# Nanobody edits against a cyclic nucleotide-binding domain

One lysine stands out on this target. It sits on a strand, close to greasy valine and leucine side chains, and offers a positive charge to any binder that reaches it. The target is a cyclic nucleotide-binding domain-containing protein from Nitrospirota, and the binder is a nanobody.

Target sequence: MRRIAVKETYKDGQVIFKESSYGEGTYVILSGKVHIVKKVKNVDLVIATLEKGDYFGEMSYLDRQPRSASAVAVGDVQCGLLDKNFLEDEINKTSEEFKLILTTLVERLRQTTSQLVSLTAENHILRK

Starting nanobody sequence: QVQLVESGGGSVQAGGSLRLSCVASGDIFRLYIMGWFRQAPGKEREGVAALNVRTGKTYYADSVKGRFTVSLDNAKNTVYLQMNSLKPEDTALYYCAASNKPSLFPLDPELMHYWGQGTQVTVSA

This is the structural model for those sequences.
């Protein structure tokens, strides 16, 4: 069974998915870099720079919520979109208790990221 | 910034054994996966055996299960591939490789960050 359903390529600055959009695709970076970007009070804030071997988009897959941030290509990027059947099969091998723990961690991560982004934006404004 | 050096290749008759070694040096504290890949002439590079250097979990291609064993000596920063019951179809250039990311696909060559130069294994009938 193929674990990567399709390989996709992106040019510099191309948006892979947008913050608040609906979608549950999970990606792995095969080459290049990806910025994770959140918009806060009209400022685009890069909250992470991902590289080869990093995964992204997994939170929306796990908790069925909209994308928490935008993913934007930095230079030429190749990504593998993970096969949904493969992911479902792997998740279904885990216990209900482990799935609850995982979902709890995802929720906490979303909350912590939101707080960090807010504090970072405040510091940017205060550093005149 | 990570260097991988393979050794232990050679020629052997079918049914024989070989042990490959791979010494890692440089910025090795960030490694997650170390493993062995191979490429026969005219074929694509494929994963053979790998391990997660932090948990000790091992992974094997179906074609080598029960015959090959991957292991790690942390004190020497060396990963080994013990190859038993060798077959002519095991003939290939064997590479040591490593990844500095956790991986769902530890045998996928496209997700490896560092590669050795390769060591030849030839299995005669």
């Amino acid at each position: 069974m193929r674990r990567i359903a399709v390989k996709e390529t992106y040019k510099d600055g191309q948006v892979i998915f947008k913050e608040s959009s609906y979608g549950e695709g999970t990606y792995v970076i095969l080459s290049g870099k990806v910025h994770i970007v959140k918009k806060v009070k009209n400022v685009d804030l890069v909250i992470a720079t991902l590289e080869k071997g990093d995964y992204f988009g997994e939170m929306s897959y796990l908790d069925r919520q909209p994308r928490s941030a935008s993913a934007v290509a930095v230079g030429d990027v190749q990504c593998g979109l993970l096969d949904k059947n493969f992911l479902e099969d792997e998740i279904n091998k885990t216990s209900e208790e482990f799935k609850l723990i995982l979902t709890t961690l995802v929720e906490r991560l979303r909350q912590t990221t939101s707080q960090l982004v807010s504090l970072t934006a405040e510091n940017h404004i205060l550093r005149k | 910034q990570v260097q991988l050096v393979e050794s232990g290749g050679g020629s052997v008759q079918a049914g024989g054994s070989l042990r490959l070694s791979c010494v890692a040096s440089g910025d090795i504290f960030r490694l997650y996966i170390m493993g062995w890949f191979r490429q026969a002439p005219g074929k694509e590079r494929e994963g053979v055996a790998a391990l997660n250097v932090r948990t000790g979990k091992t992974y094997y291609a179906d074609s080598v299960k029960g015959r090959f064993t991957v292991s790690l000596d942390n004190a020497k920063n060396t990963v080994y591939l013990q190859m038993n019951s060798l077959k002519p179809e095991d003939t290939a250039l064997y590479y040591c490789a490593a990844s500095n990311k956790p991986s769902l696909f530890p045998l996928d060559p496209e997700l490896m960050h560092y590669w050795g130069q390769g060591t030849q294994v030839t299995v005669s009938a």

Residues are numbered sequentially along each chain. That lysine is Lys7, and in the starting design the binder's Glu110 forms a salt bridge with it. Glu110 belongs to CDR3, the long loop that supplies the starting contacts. Structures and outcomes alike are computed, not measured: each effect comes from comparing how a structure prediction model scores the interfaces. Each mutant is compared with the working design, the best so far.

## L104Y and L111I

I would like to ask, if you don't mind, whether L104Y with L111I is bad news for the binding of the nanobody.

Result: Yes, it's predicted to be very bad news, and the working design stays as it is. Both residues sit in CDR3. Leu104 packs on the target's Tyr55 and its backbone hydrogen-bonds to Arg3 and Tyr55, while Leu111 packs on Val28 and Leu30. The mutant has no reliable modelled pose, so its new contacts can't be read. Isoleucine is as greasy as leucine, so polarity doesn't explain a problem at 111, and the pair leaves the blame unassigned.

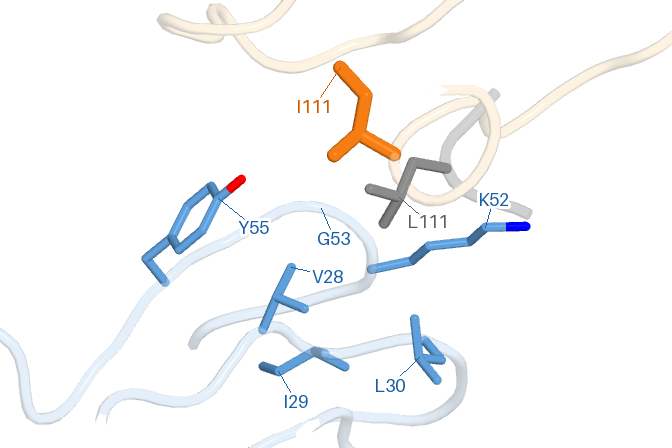
L111I in close-up, with the old side chain in gray, the new one in orange and target residues including Val28, Leu30 and Tyr55 in blue. Only one of the repeated predictions is pictured each time, with dashes for its possible hydrogen bonds; the description keeps to bonds found in a majority of the models.

## F105Y and L111W

I'm planning to introduce F105Y and L111W. What happens to binding?

Result: Binding is predicted to decrease greatly, so neither edit is kept. In CDR3, Phe105 packs on the target's Arg3, Tyr55, Leu82 and Phe86, and Leu111 covers Val28 and Leu30. The model is unsure where this mutant sits. Tryptophan is much larger than leucine and may not fit the same space, but the tyrosine edit could equally be at fault.

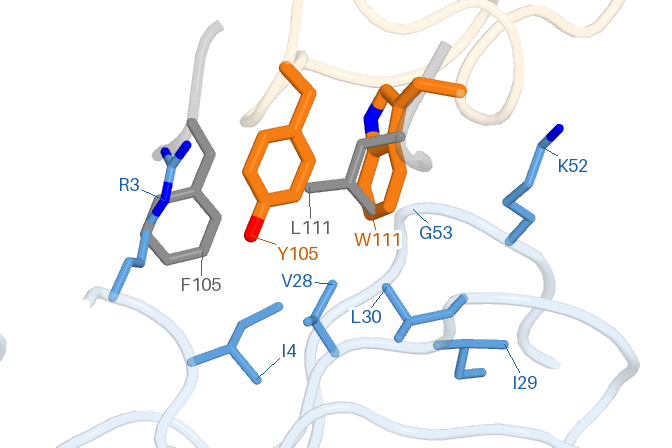
F105Y and L111W in close-up, with target residues including Arg3, Ile4, Val28 and Leu30.

## K101H and H113Q

What happens to binding in the K101H, H113Q variant?

Result: It likely goes down, and by a lot; the working design is unchanged. Lys101, in CDR3, forms salt bridges with the target's Glu51 and Asp54 and packs on Gly53. His113, later in the loop, packs on Lys52 and hydrogen-bonds to its backbone. No trustworthy pose shows what replaces these contacts. Histidine is shorter than lysine and often uncharged, which may weaken the pairing with the two acids, though H113Q may also contribute.

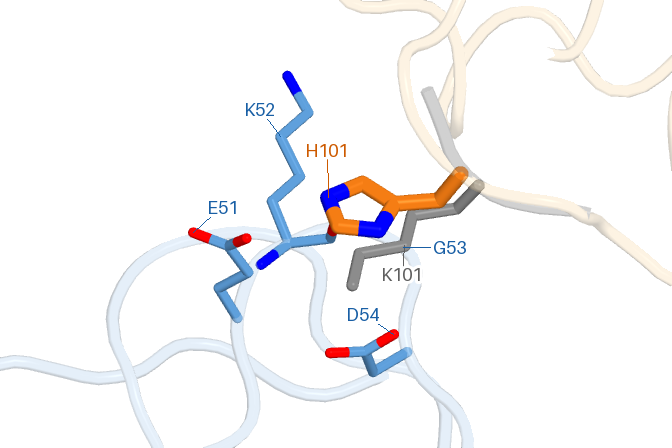
K101H in close-up, with target residues Glu51, Lys52, Gly53 and Asp54.

## N52I and H113D

Is binding to the target preserved, improved, or reduced following N52I and H113D?

Result: Reduced, by a wide margin, in the prediction, and both edits are dropped. Asn52 is in CDR2 and has no steady contact with the target. His113 rests on the target's Lys52 and bonds to its backbone. The mutant's placement is too uncertain to compare contacts. Aspartate's charge might seem to suit a lysine, but the contacts can't show whether it reaches one, nor which edit does the harm.

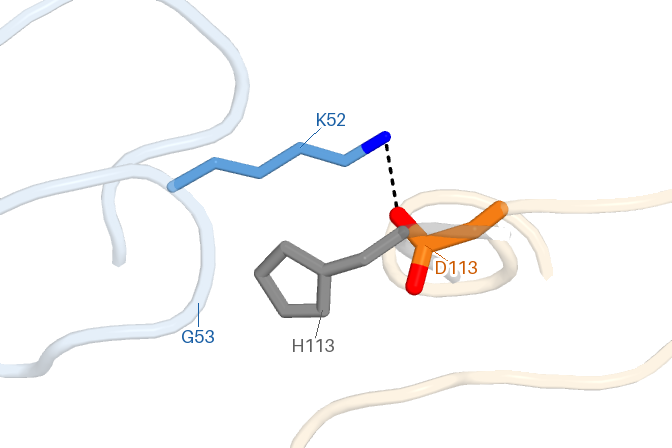
H113D in close-up, with target residues Lys52 and Gly53.

## F105V and D108L

I would like to ask whether F105V with D108L is bad news for the binding of the nanobody.

Result: No, it's predicted to be good news, a plain improvement, and both edits are carried forward. Val105 keeps Arg3 and gains Ile4 but gives up Tyr55, Leu82 and Phe86. At 108, aspartate grazes Ile4, whereas leucine lightly touches Ile4, Lys7 and Leu30. Nearby, Glu110 now packs on Leu30 and its backbone bonds to Lys52, Lys101 packs on Lys52, and His113 loses its hydrogen bond. The firmer hold of Glu110 may explain the gain, but the two edits can't be separated.

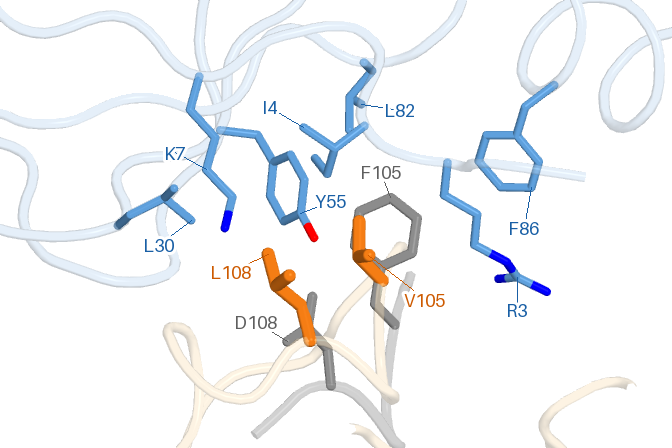
F105V and D108L in close-up, with target residues including Arg3, Ile4, Lys7 and Leu30.

## E110L

I'm planning to introduce E110L. What happens to binding?

Result: Binding is predicted to decrease greatly, and Glu110 stays. In the working design this CDR3 residue has a salt bridge with the target's Lys7, packs on Leu30 and makes a backbone hydrogen bond to Lys52. The mutant gives no dependable pose. Leucine can't pair with a positive charge, so losing the partner of Lys7 is the likely reason.

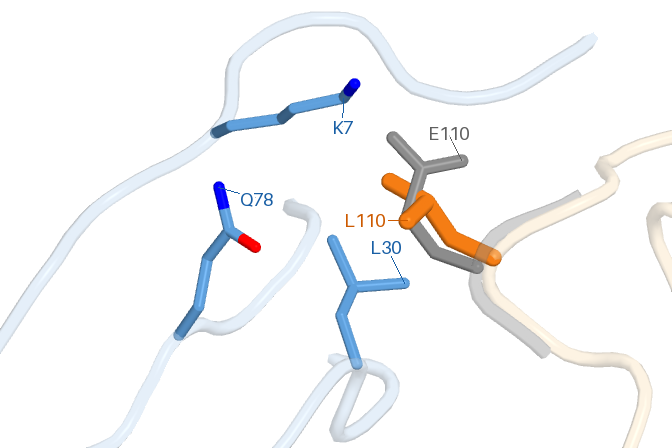
E110L in close-up, with target residues Lys7, Leu30 and Gln78.

## N52T

What happens to binding in the N52T variant?

Result: It likely stays put, and the edit isn't adopted. Position 52, in CDR2, has no steady contact with the target as asparagine and none as threonine. Both are small, uncharged polar residues, so a swap out of reach of the target plausibly changes little.

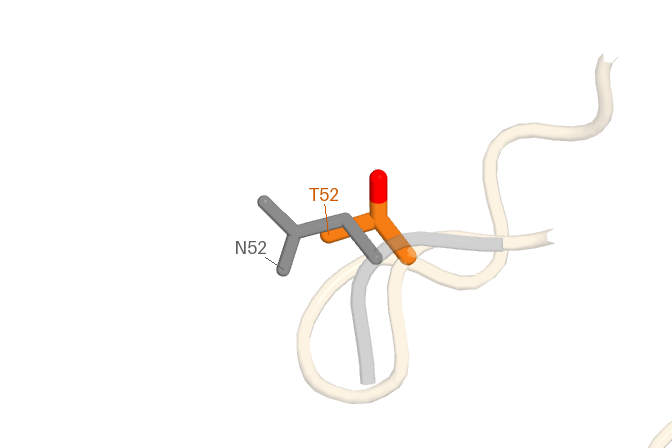
N52T in close-up, with no target residue near enough to be drawn.

## H113F

Is binding to the target preserved, improved, or reduced following H113F?

Result: Improved, plainly so in the prediction, and Phe113 joins the working design. Both the old and new side chains pack on the target's Lys52. Meanwhile Lys101 stops packing on Lys52 and instead hydrogen-bonds to its backbone through its side chain. Phenylalanine is greasier than histidine and may cover the carbon chain of Lys52 better.

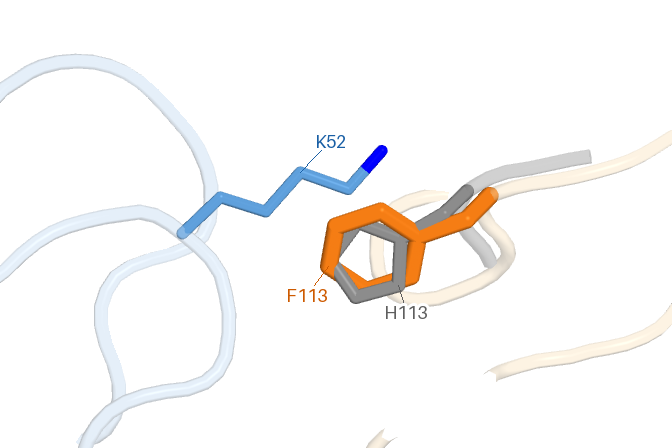
H113F in close-up, with target residue Lys52.

## L104F and L111F

Could L104F with L111F be bad news for the binding of the nanobody, if you don't mind my asking?

Result: Yes, very bad news by the model's reckoning, and both leucines remain. Leu104 lies against Tyr55, with backbone bonds to Arg3 and Tyr55; Leu111 lies against Val28 and Leu30. The mutant's pose can't be trusted. Phenylalanine is greasy too, so its extra bulk is a more likely problem than its polarity, at one position or both.

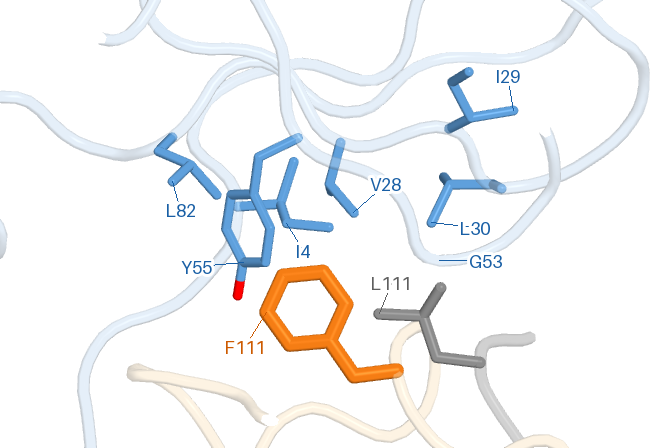
L111F in close-up, with target residues including Val28, Leu30, Tyr55 and Leu82.

## K101H and M112Y

I'm planning to introduce K101H and M112Y. What happens to binding?

Result: Binding is predicted to decrease greatly, and the edits are left out. Lys101 now bonds to the backbone of Lys52, packs on Gly53 and keeps a salt bridge with Asp54. Met112 bonds to Lys52 through its own backbone. With no clear pose, the losses can't be traced. Weaker charge pairing with Asp54 is again a fair inference for histidine, but M112Y isn't ruled out.

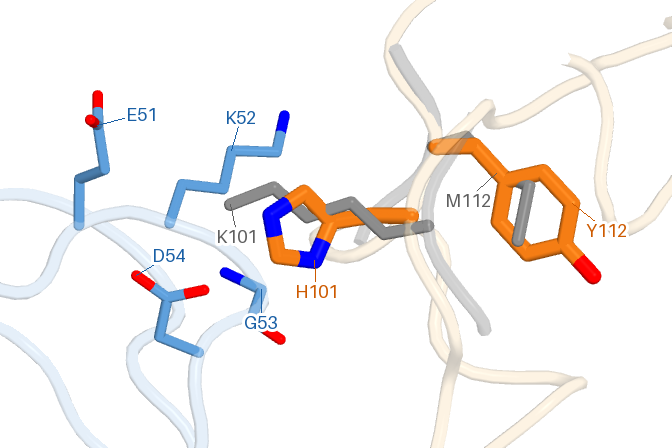
K101H and M112Y in close-up, laid onto the earlier design's pose, with target residues Glu51, Lys52, Gly53 and Asp54.

## R30K and F113Q

What happens to binding in the R30K, F113Q variant?

Result: It likely goes down, and steeply, so neither is carried forward. Position 30, in CDR1, has no steady target contact before or after. At 113, glutamine no longer packs on Lys52 as phenylalanine does, and the backbone bond from Met112 to Lys52 disappears too. The loss of the greasy ring is the likelier cause, though the edits weren't tested apart.

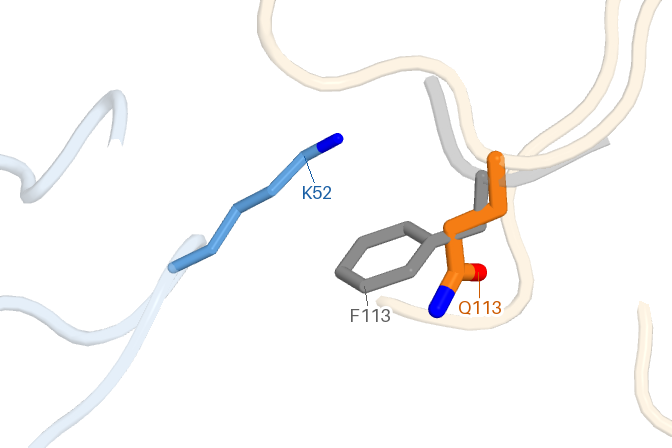
F113Q in close-up, with target residue Lys52.

## S103Y and L104Y

Is binding to the target preserved, improved, or reduced following S103Y and L104Y?

Result: Reduced, and heavily, in the prediction; the working design stands. Ser103 only grazes the target's Tyr55, whereas its CDR3 neighbor Leu104 packs there and bonds through its backbone to Arg3 and Tyr55. The modelled pose is unclear. Two bulky rings in place of smaller side chains may crowd this spot, but their effects can't be told apart.

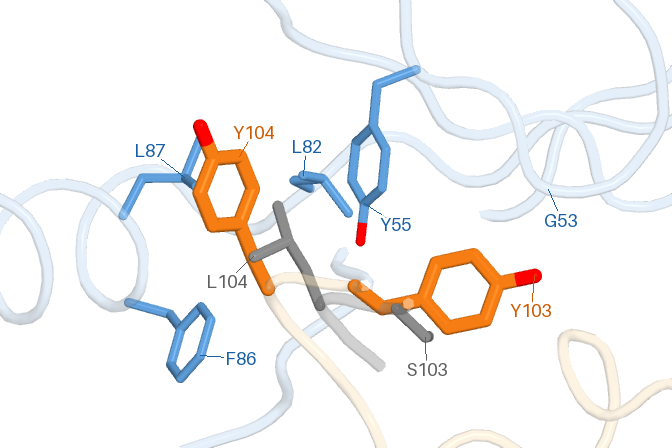
S103Y and L104Y in close-up, with target residues including Tyr55, Leu82 and Phe86.

## E110D and F113H

I would like to ask whether E110D with F113H is bad news for the binding of the nanobody.

Result: Yes, it's predicted to be bad news, a plain loss rather than a large one, and neither edit is kept. Asp110 retains the salt bridge with Lys7, the packing on Leu30 and the backbone bond to Lys52. His113 still packs on Lys52. The visible change is at Lys101, which trades its hydrogen bond to the Lys52 backbone for packing on that residue. That lost bond may matter, but the pair hides each edit's share.

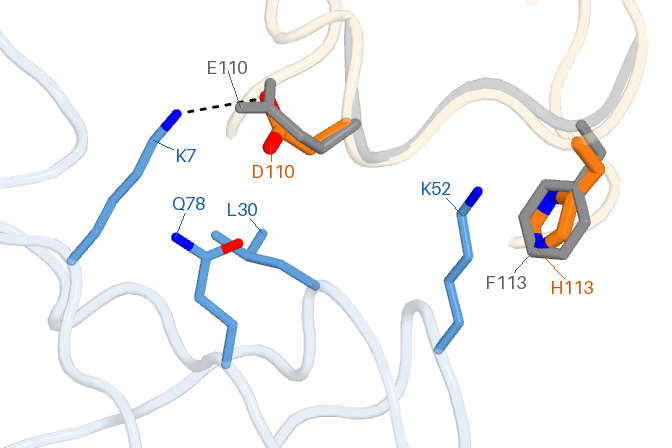
E110D and F113H in close-up, with target residues Lys7, Leu30, Lys52 and Gln78.

## S103M and E110D

I'm planning to introduce S103M and E110D. What happens to binding?

Result: Binding is predicted to decrease greatly, and the design is left alone. Met103 grazes Tyr55 just as serine does, and Asp110 holds the same partners as glutamate: Lys7, Leu30 and the backbone bond to Lys52. The contacts don't explain the drop.

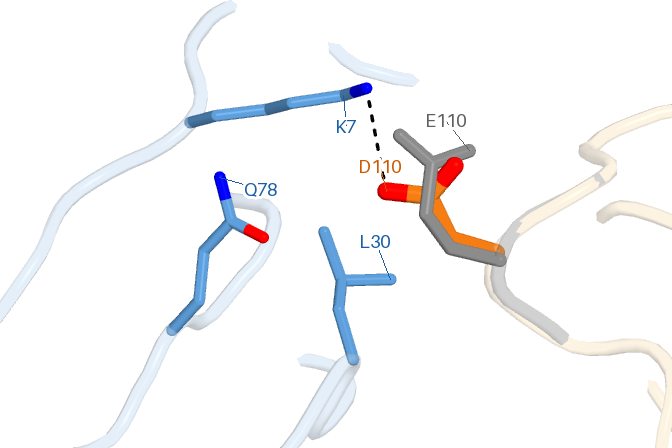
E110D in close-up, with target residues Lys7, Leu30 and Gln78.

## L108E and E110L

What happens to binding in the L108E, E110L variant?

Result: It likely goes up, plainly, and both edits are carried forward. The salt bridge with Lys7 passes from position 110 to Glu108, which also packs on Ile4. Leu110 packs on Lys7 and Leu30 and keeps the backbone bond to Lys52. The likely reason is that the charge pairing survives while a greasy side chain faces Leu30. E110L alone, with leucine at 108, has no such replacement acid.

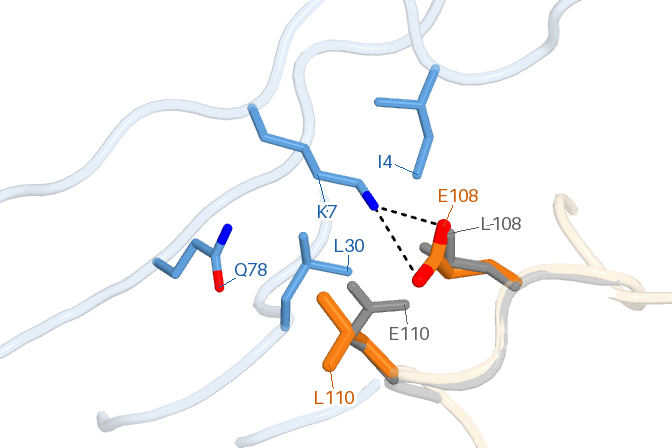
L108E and E110L in close-up, with target residues Ile4, Lys7, Leu30 and Gln78.

## L104V and E108R

Is binding to the target preserved, improved, or reduced following L104V and E108R?

Result: Reduced, by a large margin, in the prediction, and both edits are rejected. Leu104 holds Tyr55 and Arg3, and Glu108 pairs with Lys7. The mutant has no firm pose. Arginine would bring a positive charge towards Lys7, where repulsion is expected, although trimming Leu104 to valine may also cost something.

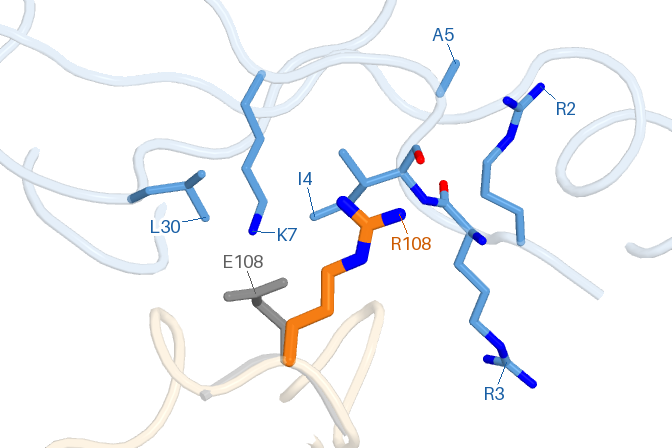
E108R in close-up, laid onto the earlier design's pose, with target residues including Arg3, Ile4, Lys7 and Leu30.

## Y59F and V105M

Is Y59F with V105M bad news for the binding of the nanobody, would you say?

Result: Yes, very bad news as predicted, so Tyr59 and Val105 stay. Tyr59, in CDR2, packs on Arg3; Phe59 has no steady contact. Met105 reaches further than valine, adding Val28, Tyr55 and Leu82 to Arg3 and Ile4. Yet Glu108 loses its salt bridge with Lys7, and Lys101 its bond to the Lys52 backbone. Extra greasy contact probably doesn't repay those polar losses.

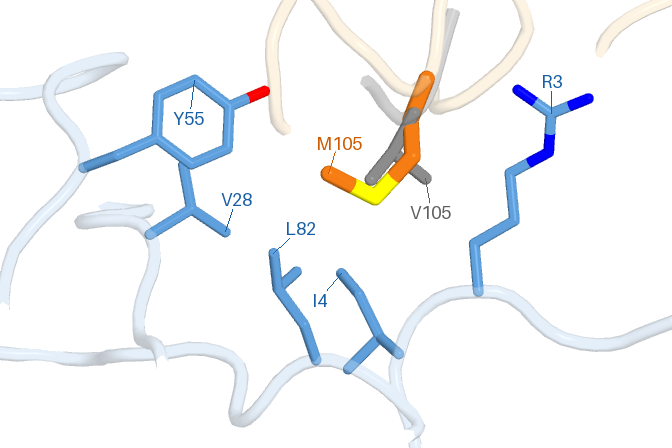
V105M in close-up, with target residues Arg3, Ile4, Val28, Tyr55 and Leu82.

## L104D

I'm planning to introduce L104D. What happens to binding?

Result: Binding is predicted to decrease greatly, and Leu104 remains. Asp104 gains a salt bridge with the target's Arg2 and hydrogen bonds to Tyr55, but the backbone bond to Arg3 goes. Around it, Tyr59 and Val105 leave Arg3 for Met1 and Arg2, while the binder's Asp62 pairs with Arg3. A charged side chain is probably a poor substitute for a greasy one against Tyr55, despite its new partners.

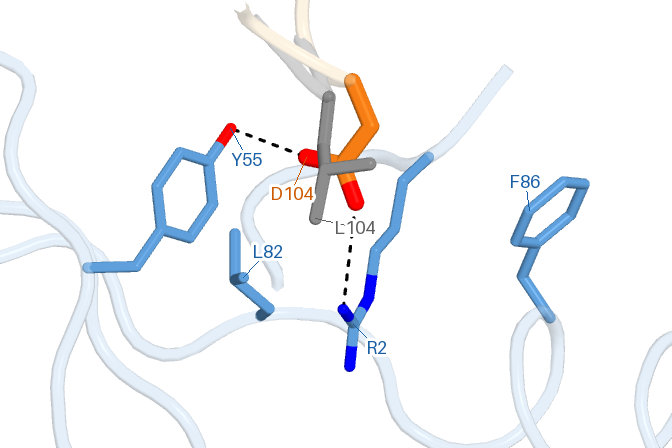
L104D in close-up, with target residues Arg2, Tyr55, Leu82 and Phe86.

## The overall best design

The best design carries F105V, D108E, E110L and H113F relative to the start, and is predicted to bind far better.

Final nanobody sequence: QVQLVESGGGSVQAGGSLRLSCVASGDIFRLYIMGWFRQAPGKEREGVAALNVRTGKTYYADSVKGRFTVSLDNAKNTVYLQMNSLKPEDTALYYCAASNKPSLVPLEPLLMFYWGQGTQVTVSA

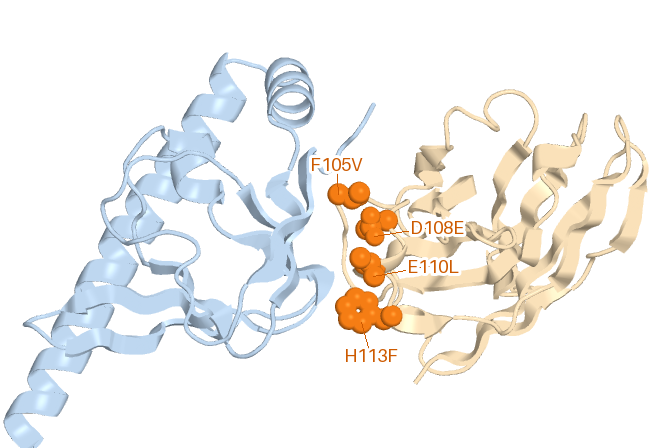
The whole final complex, with the target in pale blue, the binder in pale orange and the side chains that differ from the start as orange spheres.

## What this target wants from a binder

The predictions favor an acid facing Lys7, with greasy side chains around it. Glutamate at 108 paired with leucine at 110 does best; leucine at both positions fares badly, and so does the mutant with arginine at 108.

They also favor leucine at 104, against Tyr55. Aspartate fails there by itself, and tyrosine, phenylalanine and valine fail in pairs. Leucine at 111, over Val28 and Leu30, looks similarly hard to replace, though isoleucine, tryptophan and phenylalanine were tried only alongside other edits.

At 113, phenylalanine suits Lys52 better than histidine. Lysine at 101 suits the acidic patch around Asp54, and both mutants with histidine there drop sharply, each with a second edit. Valine at 105 and tyrosine at 59 are worth keeping, with the same doubt. Met112 contributes through its backbone, so its side chain preference stays open. Position 52 of the binder touches nothing steadily and offers little to gain.